The starting design is a 126-residue nanobody (VHH) modelled against an HTH domain-containing protein from Acinetobacter. Structures are predicted, and every effect on binding is a computational judgement of the modelled interface, with nothing measured.

Target: MKDANDSKTSGTVLARGVETLLAIKSTPVATAKEVQRLVMPDCSIRTVQRYLTELEQLGLVRRHGSGTSGCRYYLDGKAKQLFGV

Starting nanobody: QVQLVESGGGLVQAGGSLRLSCAASGNFHIFRPMGWYRQTPGSQRELVATIRMGLLGAAGNTNYVDSVKGRFTISGDNAKNTVYLQMSSLKPEDTAVYYCNLEDLLGRYYGDGNYWGQGTQVTVSS

The predicted pose of the binder on its target:
């Protein structure tokens, strides 16, 4: 198996991250399922949740609610300032 | 309102090639898959190819019906909001009206939705 960080997917990872932030900005109800539908319909929900967790760890999104499957996500930190929300 | 302008259909001999174009204009959001469907008389409209018009354009975000894989290529130009269908190795079975589609995935929240072109005839003679 090749290294997990395939260089052909670095642009894809970046685009998915940016599109996830745009999806969160643009929808009234930003759940993992909605992000999947908008940004990554061919990926598992677990993959989507991994992107959301990474964005949260970077301080760009904040989750609200109990559990992982029903949480709503909001822009936070520098992302909130950049998108004016 | 979204408008789709299709071009490139026509009559071609088997084994030949055609390139369809579809330019989108109007108000729609970034999450907007586009694609081509086709329909023969007496049948339902069937998917041919789709492309997600995201930040990466066509790369890694295309899908094809099995019967056209390796013969048809969908591509997009985000700056022009235009998608293309390059059709090669055409067969009489590809004869149909081809329709362009744009789906604004935020439509259920913002009143935008699913849009279709008028269709362009492709006829492949034996």
């Amino acid at each position: 198996m090749k290294d997990a960080n395939d260089s052909k997917t670095s642009g894809t990872v970046l685009a998915r991250g940016v599109e996830t932030l745009l999806a969160i900005k643009s929808t009234p109800v930003a759940t993992a399922k909605e992000v999947q539908r908008l940004v990554m319909p061919d990926c598992s929900i677990r993959t989507v949740q991994r992107y959301l967790t990474e964005l949260e760890q970077l301080g760009l999104v904040r989750r609200h609610g109990s559990g992982t499957s029903g949480c709503r996500y909001y822009l936070d930190g520098k992302a909130k300032q950049l998108f004016g929300v | 309102q979204v408008q789709l302008v299709e071009s490139g259909g026509g009559l071609v001999q088997a084994g030949g090639s055609l390139r369809l174009s579809c330019a989108a204009s109007g108000n729609f959001h970034i999450f907007r898959p586009m694609g081509w469907y086709r329909q023969t008389p007496g049948s339902q409209r069937e998917l041919v190819a789709t492309i997600r018009m995201g930040l990466l354009g066509a790369a890694g975000n295309t899908n094809y019906v099995d019967s056209v894989k390796g013969r048809f290529t969908i591509s997009g130009d985000n700056a022009k909001n235009t998608v293309y269908l390059q059709m090669s190795s055409l067969k009489p079975e590809d004869t149909a009206v081809y329709y362009c589609n744009l789906e604004d995935l935020l439509g259920r929240y913002y009143g935008d939705g699913n849009y279709w072109g008028q269709g362009t005839q492709v006829t492949v003679s034996s």

Residues are numbered sequentially along each chain, not by an antibody scheme. The nanobody lies across a helical face of the target and its neighbouring loops. In CDR1, F31 nestles among target E19, L22, A23, L38 and V39. In CDR2, L55 covers target A15, V18 and E19, L56 reaches T12 and A15, and R52 hydrogen-bonds to the backbone of target L38.

From CDR3, L105 and L106 rest against target L38, and R108 lies beside target R37. Binder Y109 sits on target T27 and P28 and hydrogen-bonds to E34, while binder Y110 bonds to the backbone of target S26.

Each candidate mutates the nanobody and is compared with the parent sequence, the best design up to that point.

## Candidate 1: F31M/R108W

F31M/R108W is predicted to destabilize the complex severely. No reliable binding mode emerges, so only the old contacts offer clues. Methionine replaces the rigid F31 ring in a largely hydrophobic patch, and tryptophan puts a bulky ring beside target R37. Either could be responsible.

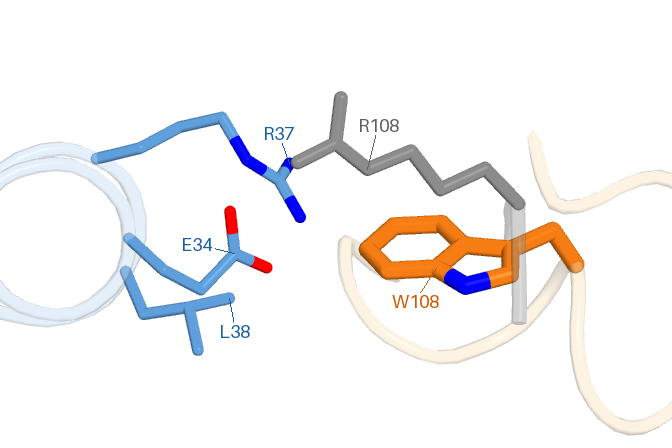
R108W overlaid on the earlier pose near target E34, R37 and L38, with the old side chain gray, the new one orange and target residues blue. Each close-up shows one of several predicted models, with close polar atoms joined by dashes; the text counts only contacts that most of the models share.

## Candidate 2: L55I/L106V

For L55I/L106V, the predicted effect is strongly negative, and the nanobody's placement becomes uncertain. Both mutations keep hydrophobic character but move the branch point next to the backbone. That may spoil the fit of position 55 along the target helix, or leave position 106 short of target L38.

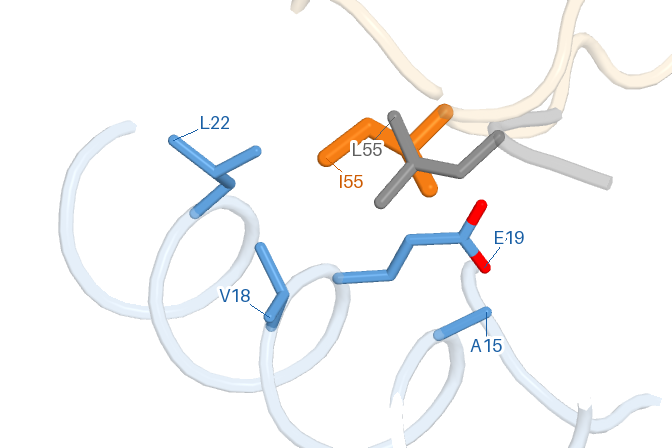
L55I beside target A15, V18, E19 and L22.

## Candidate 3: I30Y

I30Y has a large negative predicted effect. The parent's I30 only grazes target L22, so little direct contact is at stake, yet the candidate cannot be docked with confidence. The contacts do not explain this result.

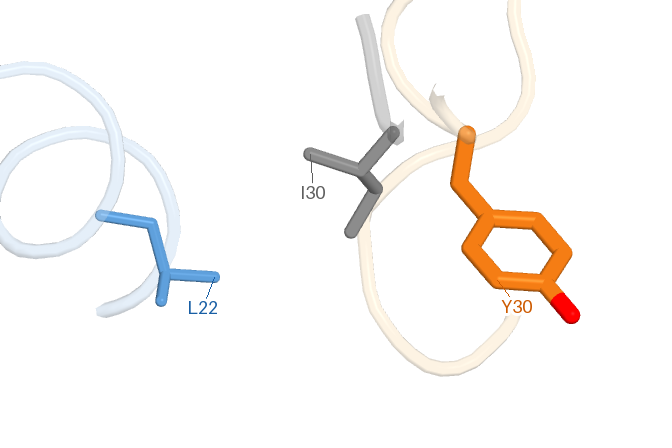
I30Y overlaid on the earlier pose, next to target L22.

## Candidate 4: R108K

R108K is predicted to destabilize the complex greatly, leaving no dependable pose. Binder R108 leans against target R37 despite their like charges. Lysine keeps the charge but lacks the flat guanidinium group that lets arginines stack, which might matter in this parent.

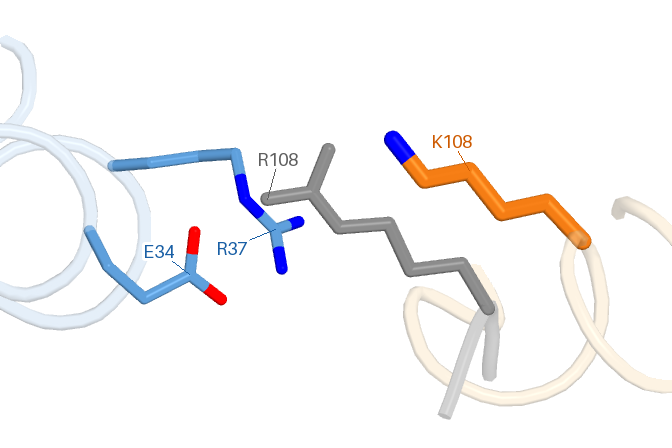
R108K overlaid on the earlier pose, near target E34 and R37.

## Candidate 5: P33I

With P33I, the predicted effect is positive. Neither residue at this CDR1 position touches the target consistently, and binder L56 even loses its contact with target T12. The benefit is probably indirect: replacing proline frees the backbone and may let the loop carrying F31 settle differently. P33I is carried forward into the parent sequence.

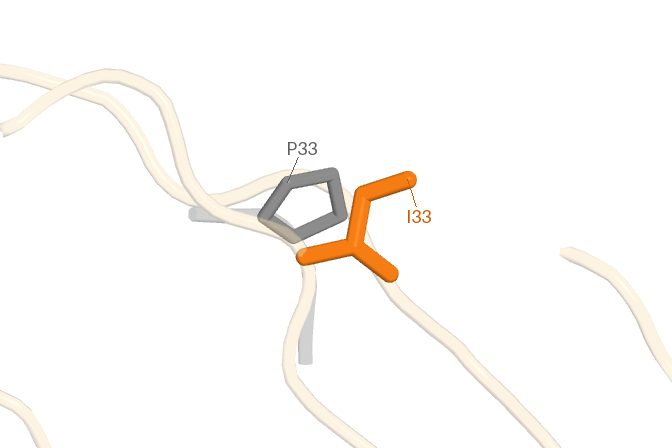
P33I, with no target residue close enough to be drawn.

## Candidate 6: R108K

On the new parent, R108K leaves predicted stability essentially unchanged. Binder R108 now forms a salt bridge with target E34, and lysine preserves it while giving up the packing against target R37. A positive charge may be enough in this arrangement, a reminder that a mutation's effect depends on its background. The parent keeps R108.

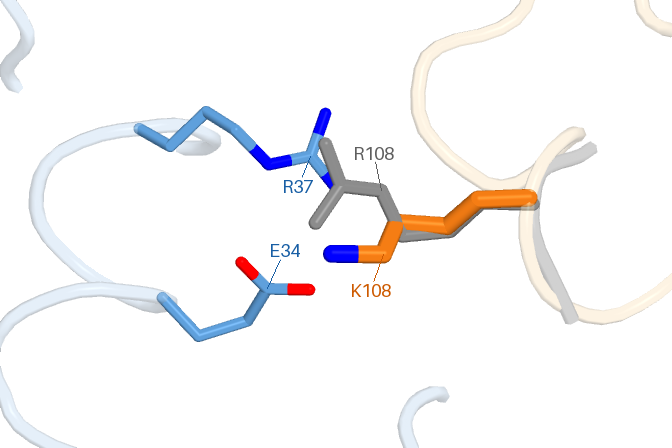
R108K beside target E34 and R37.

## Candidate 7: F31Y/L105Y

F31Y/L105Y is predicted to destabilize the complex sharply, and no convincing binding mode remains. F31Y adds a hydroxyl to a ring surrounded mostly by nonpolar target side chains, while L105Y puts a larger residue against target L38. Burying a polar group and crowding the surface are both plausible causes.

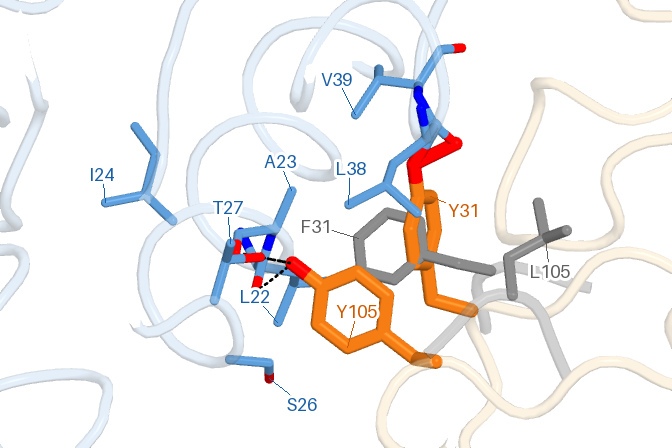
F31Y and L105Y among target residues including L22, A23, L38 and V39.

## Candidate 8: G54S

The predicted effect of G54S is neutral. Glycine scarcely reaches target E19, whereas serine hydrogen-bonds to it, and binder L56 picks up contacts with target V18 and E19. However, binder L55 loses both its packing and its backbone hydrogen bond with E19. The gains and losses seem to cancel, and the parent stays as it is.

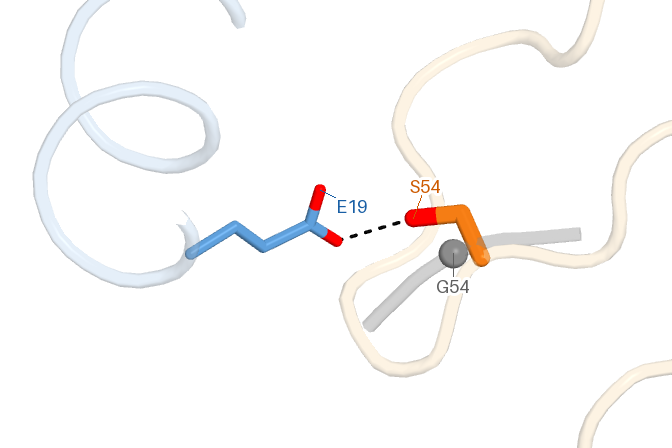
G54S next to target E19.

## Candidate 9: I30Y/R52N

I30Y/R52N is predicted to stabilize the complex. Binder Y30 keeps isoleucine's contact with target L22 and also lies against E19, hydrogen-bonding to it. Tyrosine suits such a boundary, with a ring for the leucine and a hydroxyl for the glutamate.

The shorter N52 gives up arginine's hydrogen bonds to the backbone of target R37 and L38, along with its contact with P41, and only brushes L38. Meanwhile, binder F31 gains contact with target V39, and binder L55 with target A15.

I30Y alone fared badly in the starting design, so its effect here may depend on P33I, R52N or both. Neither new mutation can take sole credit, and both join the parent sequence.

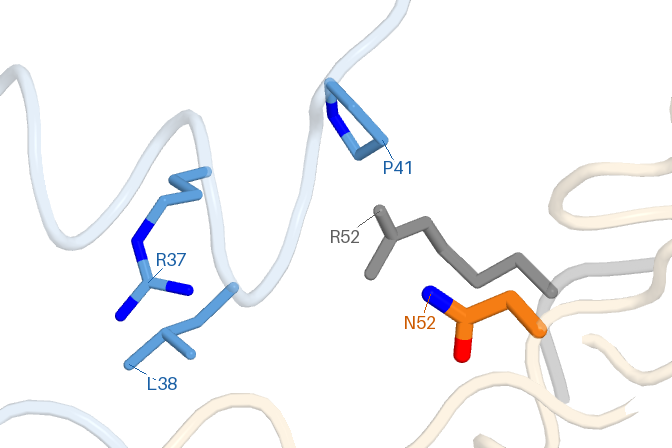
R52N near target R37, L38 and P41.

## Candidate 10: L55F

L55F has a negative predicted effect. Phenylalanine retains the contacts with target A15 and E19, including the backbone hydrogen bond, but loses V18. A flat ring apparently follows this helix surface less well than leucine's branched tip.

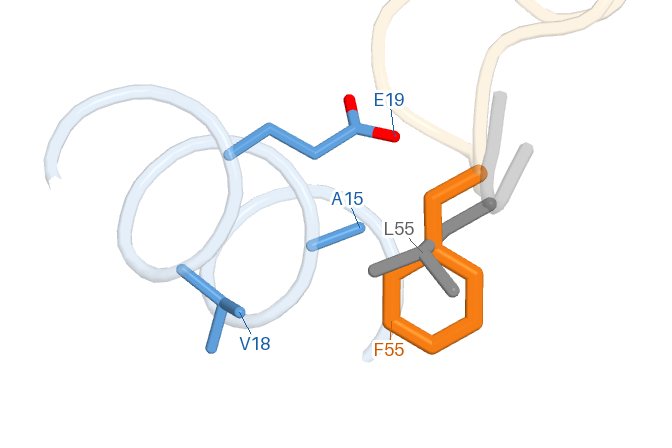
L55F against target A15, V18 and E19.

## Candidate 11: Y30F/Y109Q

For Y30F/Y109Q, the predicted effect is heavily negative. F30 still lies against target E19 and L22 but has no hydroxyl to bond with E19. Q109 makes no lasting contact, forfeiting tyrosine's hold on target T27, P28 and E34, and binder R108 stops packing against target R37. The losses are broader around position 109, though the pair does not separate the two effects.

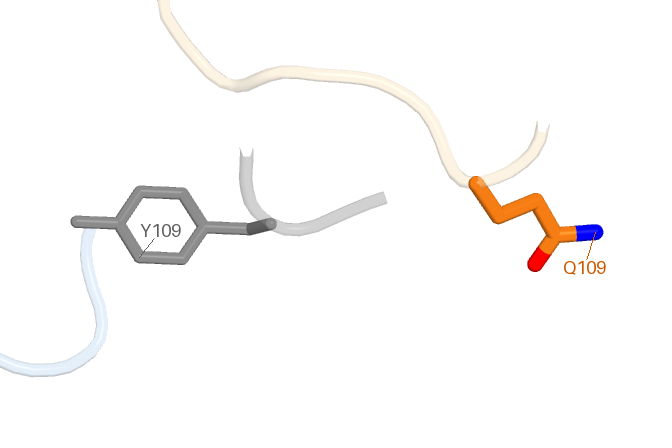
Y109Q with the old binder overlaid on the new pose, and no target residue close enough to be drawn.

## Candidate 12: G54H/L106M

G54H/L106M is predicted to destabilize the complex substantially. H54 hydrogen-bonds to the backbone of target L38, and M106 reaches target S26 as well as L38. But the nanobody shifts, so that its F31 loses target V39 and its L55 loses target A15 and V18. The new contacts appear to be poor compensation for that hydrophobic packing.

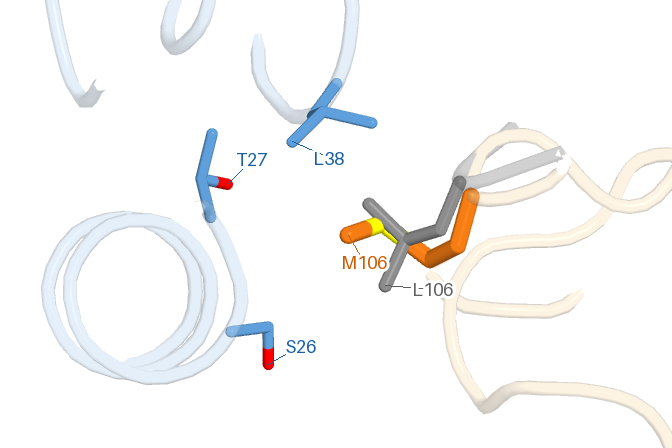
L106M near target S26, T27 and L38.

## Candidate 13: L55F/Y109V

L55F/Y109V brings a large negative predicted effect and no trustworthy pose. L55F was already unfavorable alone, and the steeper drop suggests that Y109V adds to the damage. Valine has neither the ring to cover target T27 and P28 nor a hydroxyl for E34.

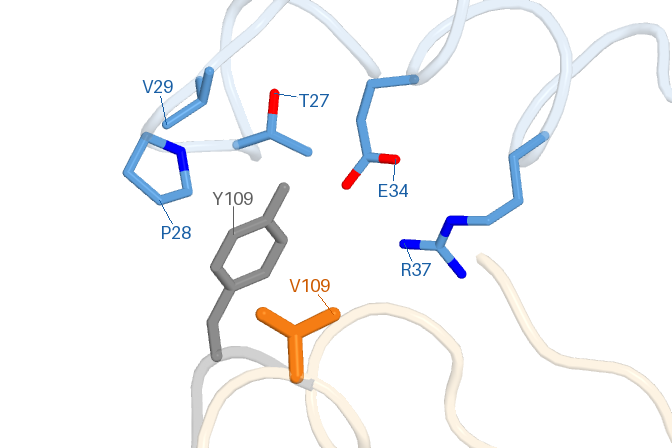
Y109V overlaid on the earlier pose, near target T27, P28 and E34.

## Candidate 14: L55H/L105E

The predicted effect of L55H/L105E is strongly negative. E105 keeps the backbone hydrogen bond to target R37 and adds a salt bridge to it, but drops leucine's contact with L38. H55 leaves target A15 and V18 and hardly meets E19.

The pose moves as well: binder F31 loses target E19, and binder R108 loses target E34 and its packing with R37. A new charge pair evidently does not make up for these losses.

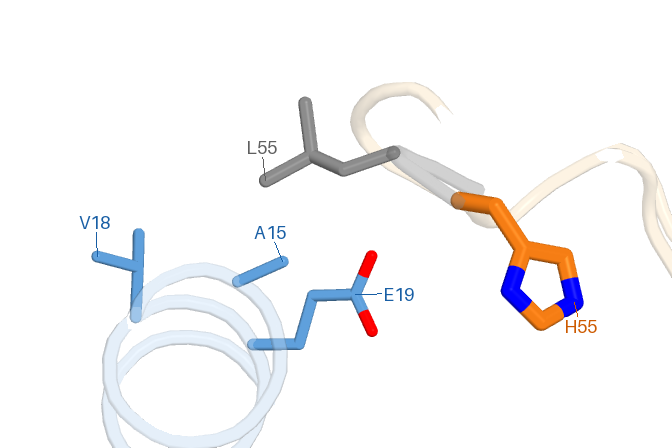
L55H near target A15, V18 and E19.

## Candidate 15: L56G/L106P

L56G/L106P is predicted to destabilize the complex markedly, with no reliable docking. Glycine removes the side chain that covers target T12 and A15 in this parent. Proline replaces a leucine resting on target L38 and may also distort CDR3.

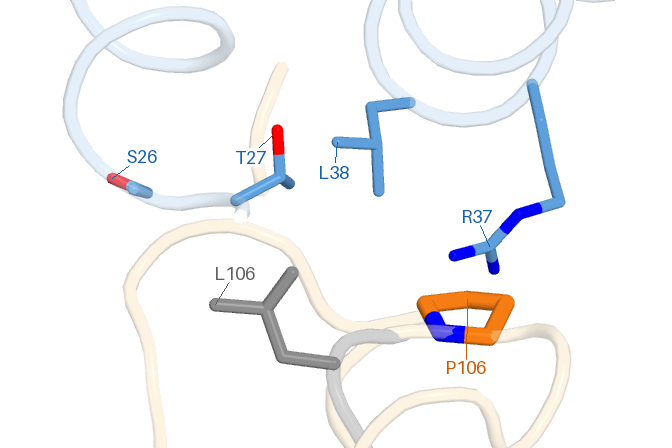
L106P overlaid on the earlier pose, near target S26, T27, R37 and L38.

## Candidate 16: L56Q/Y109N

With L56Q/Y109N, the predicted effect is very negative and the binding mode is unresolved. Both mutations put polar amides where larger nonpolar surfaces met the target. Asparagine can form hydrogen bonds, but is probably too short to span target P28 and E34 as tyrosine does.

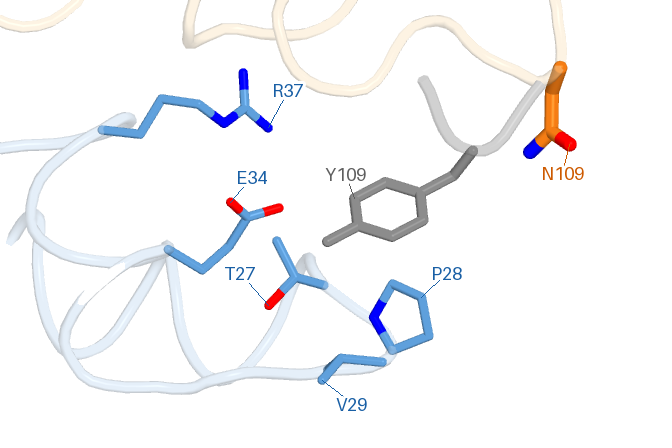
Y109N overlaid on the earlier pose, near target T27, P28 and E34.

## Candidate 17: Y109M

Y109M is predicted to destabilize the complex severely, and the nanobody finds no clear position. As a single mutation, it isolates the importance of binder Y109. Hydrophobicity alone seems insufficient: the site likely needs the ring against target T27 and P28, the hydroxyl bond to E34, or both.

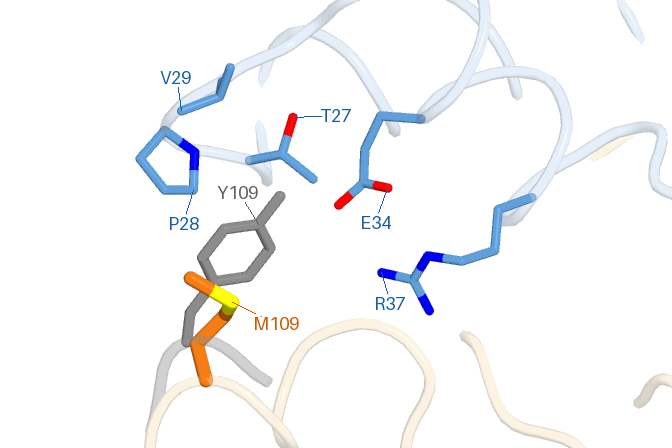
Y109M overlaid on the earlier pose, near target T27, P28 and E34.

## Candidate 18: F31D

For F31D, the predicted effect is large and negative, with no credible pose. Aspartate removes the ring that fits among target L22, A23, L38 and V39, and brings a negative charge close to target E19. Lost packing, charge burial and repulsion could all contribute.

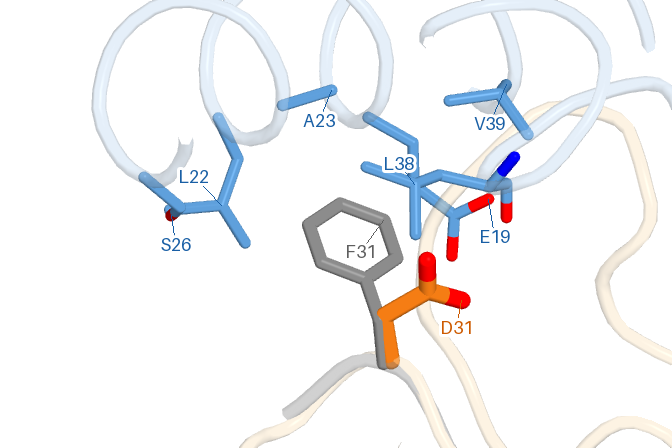
F31D overlaid on the earlier pose, among target E19, L22, A23, L38 and V39.

## What the predictions favor

The best design is candidate 9, which carries I30Y/P33I/R52N. It is predicted to form a much more stable complex than the starting design, although confidence in its interface is only moderate.

Final nanobody: QVQLVESGGGLVQAGGSLRLSCAASGNFHYFRIMGWYRQTPGSQRELVATINMGLLGAAGNTNYVDSVKGRFTISGDNAKNTVYLQMSSLKPEDTAVYYCNLEDLLGRYYGDGNYWGQGTQVTVSS

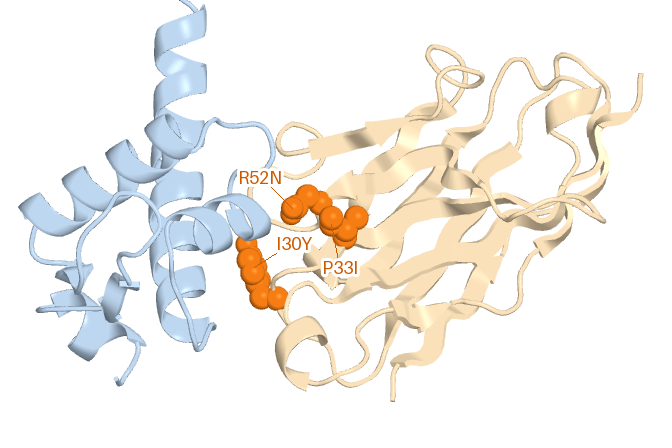
The final complex, with the target pale blue, the binder pale orange and the side chains that differ from the start as orange spheres.

The predictions favor a hydrophobic center with polar contacts around it. Single mutations give the clearest support to three binder residues: phenylalanine at 31 for the patch formed by target L22, A23, L38 and V39; leucine at 55 for target A15, V18 and E19; and tyrosine at 109 for target T27, P28 and E34. Leucines at binder 56, on target T12 and A15, and at 105 and 106, on target L38, also look worth keeping, though they were changed only in pairs.

At the edges, the favored design offers Y30 to target E19, a positive side chain at 108 to target E34, and framework N61 as a hydrogen-bond partner for target D42. Isoleucine is preferred to proline at binder 33 despite making no steady contact, and Y30 is supported only in the company of I33 and N52.

The changes to avoid are a charge at binder 31, an aromatic ring at 55, loss of the tyrosine at 109, and new hydrogen bonds or salt bridges that come at the cost of the existing hydrophobic fit.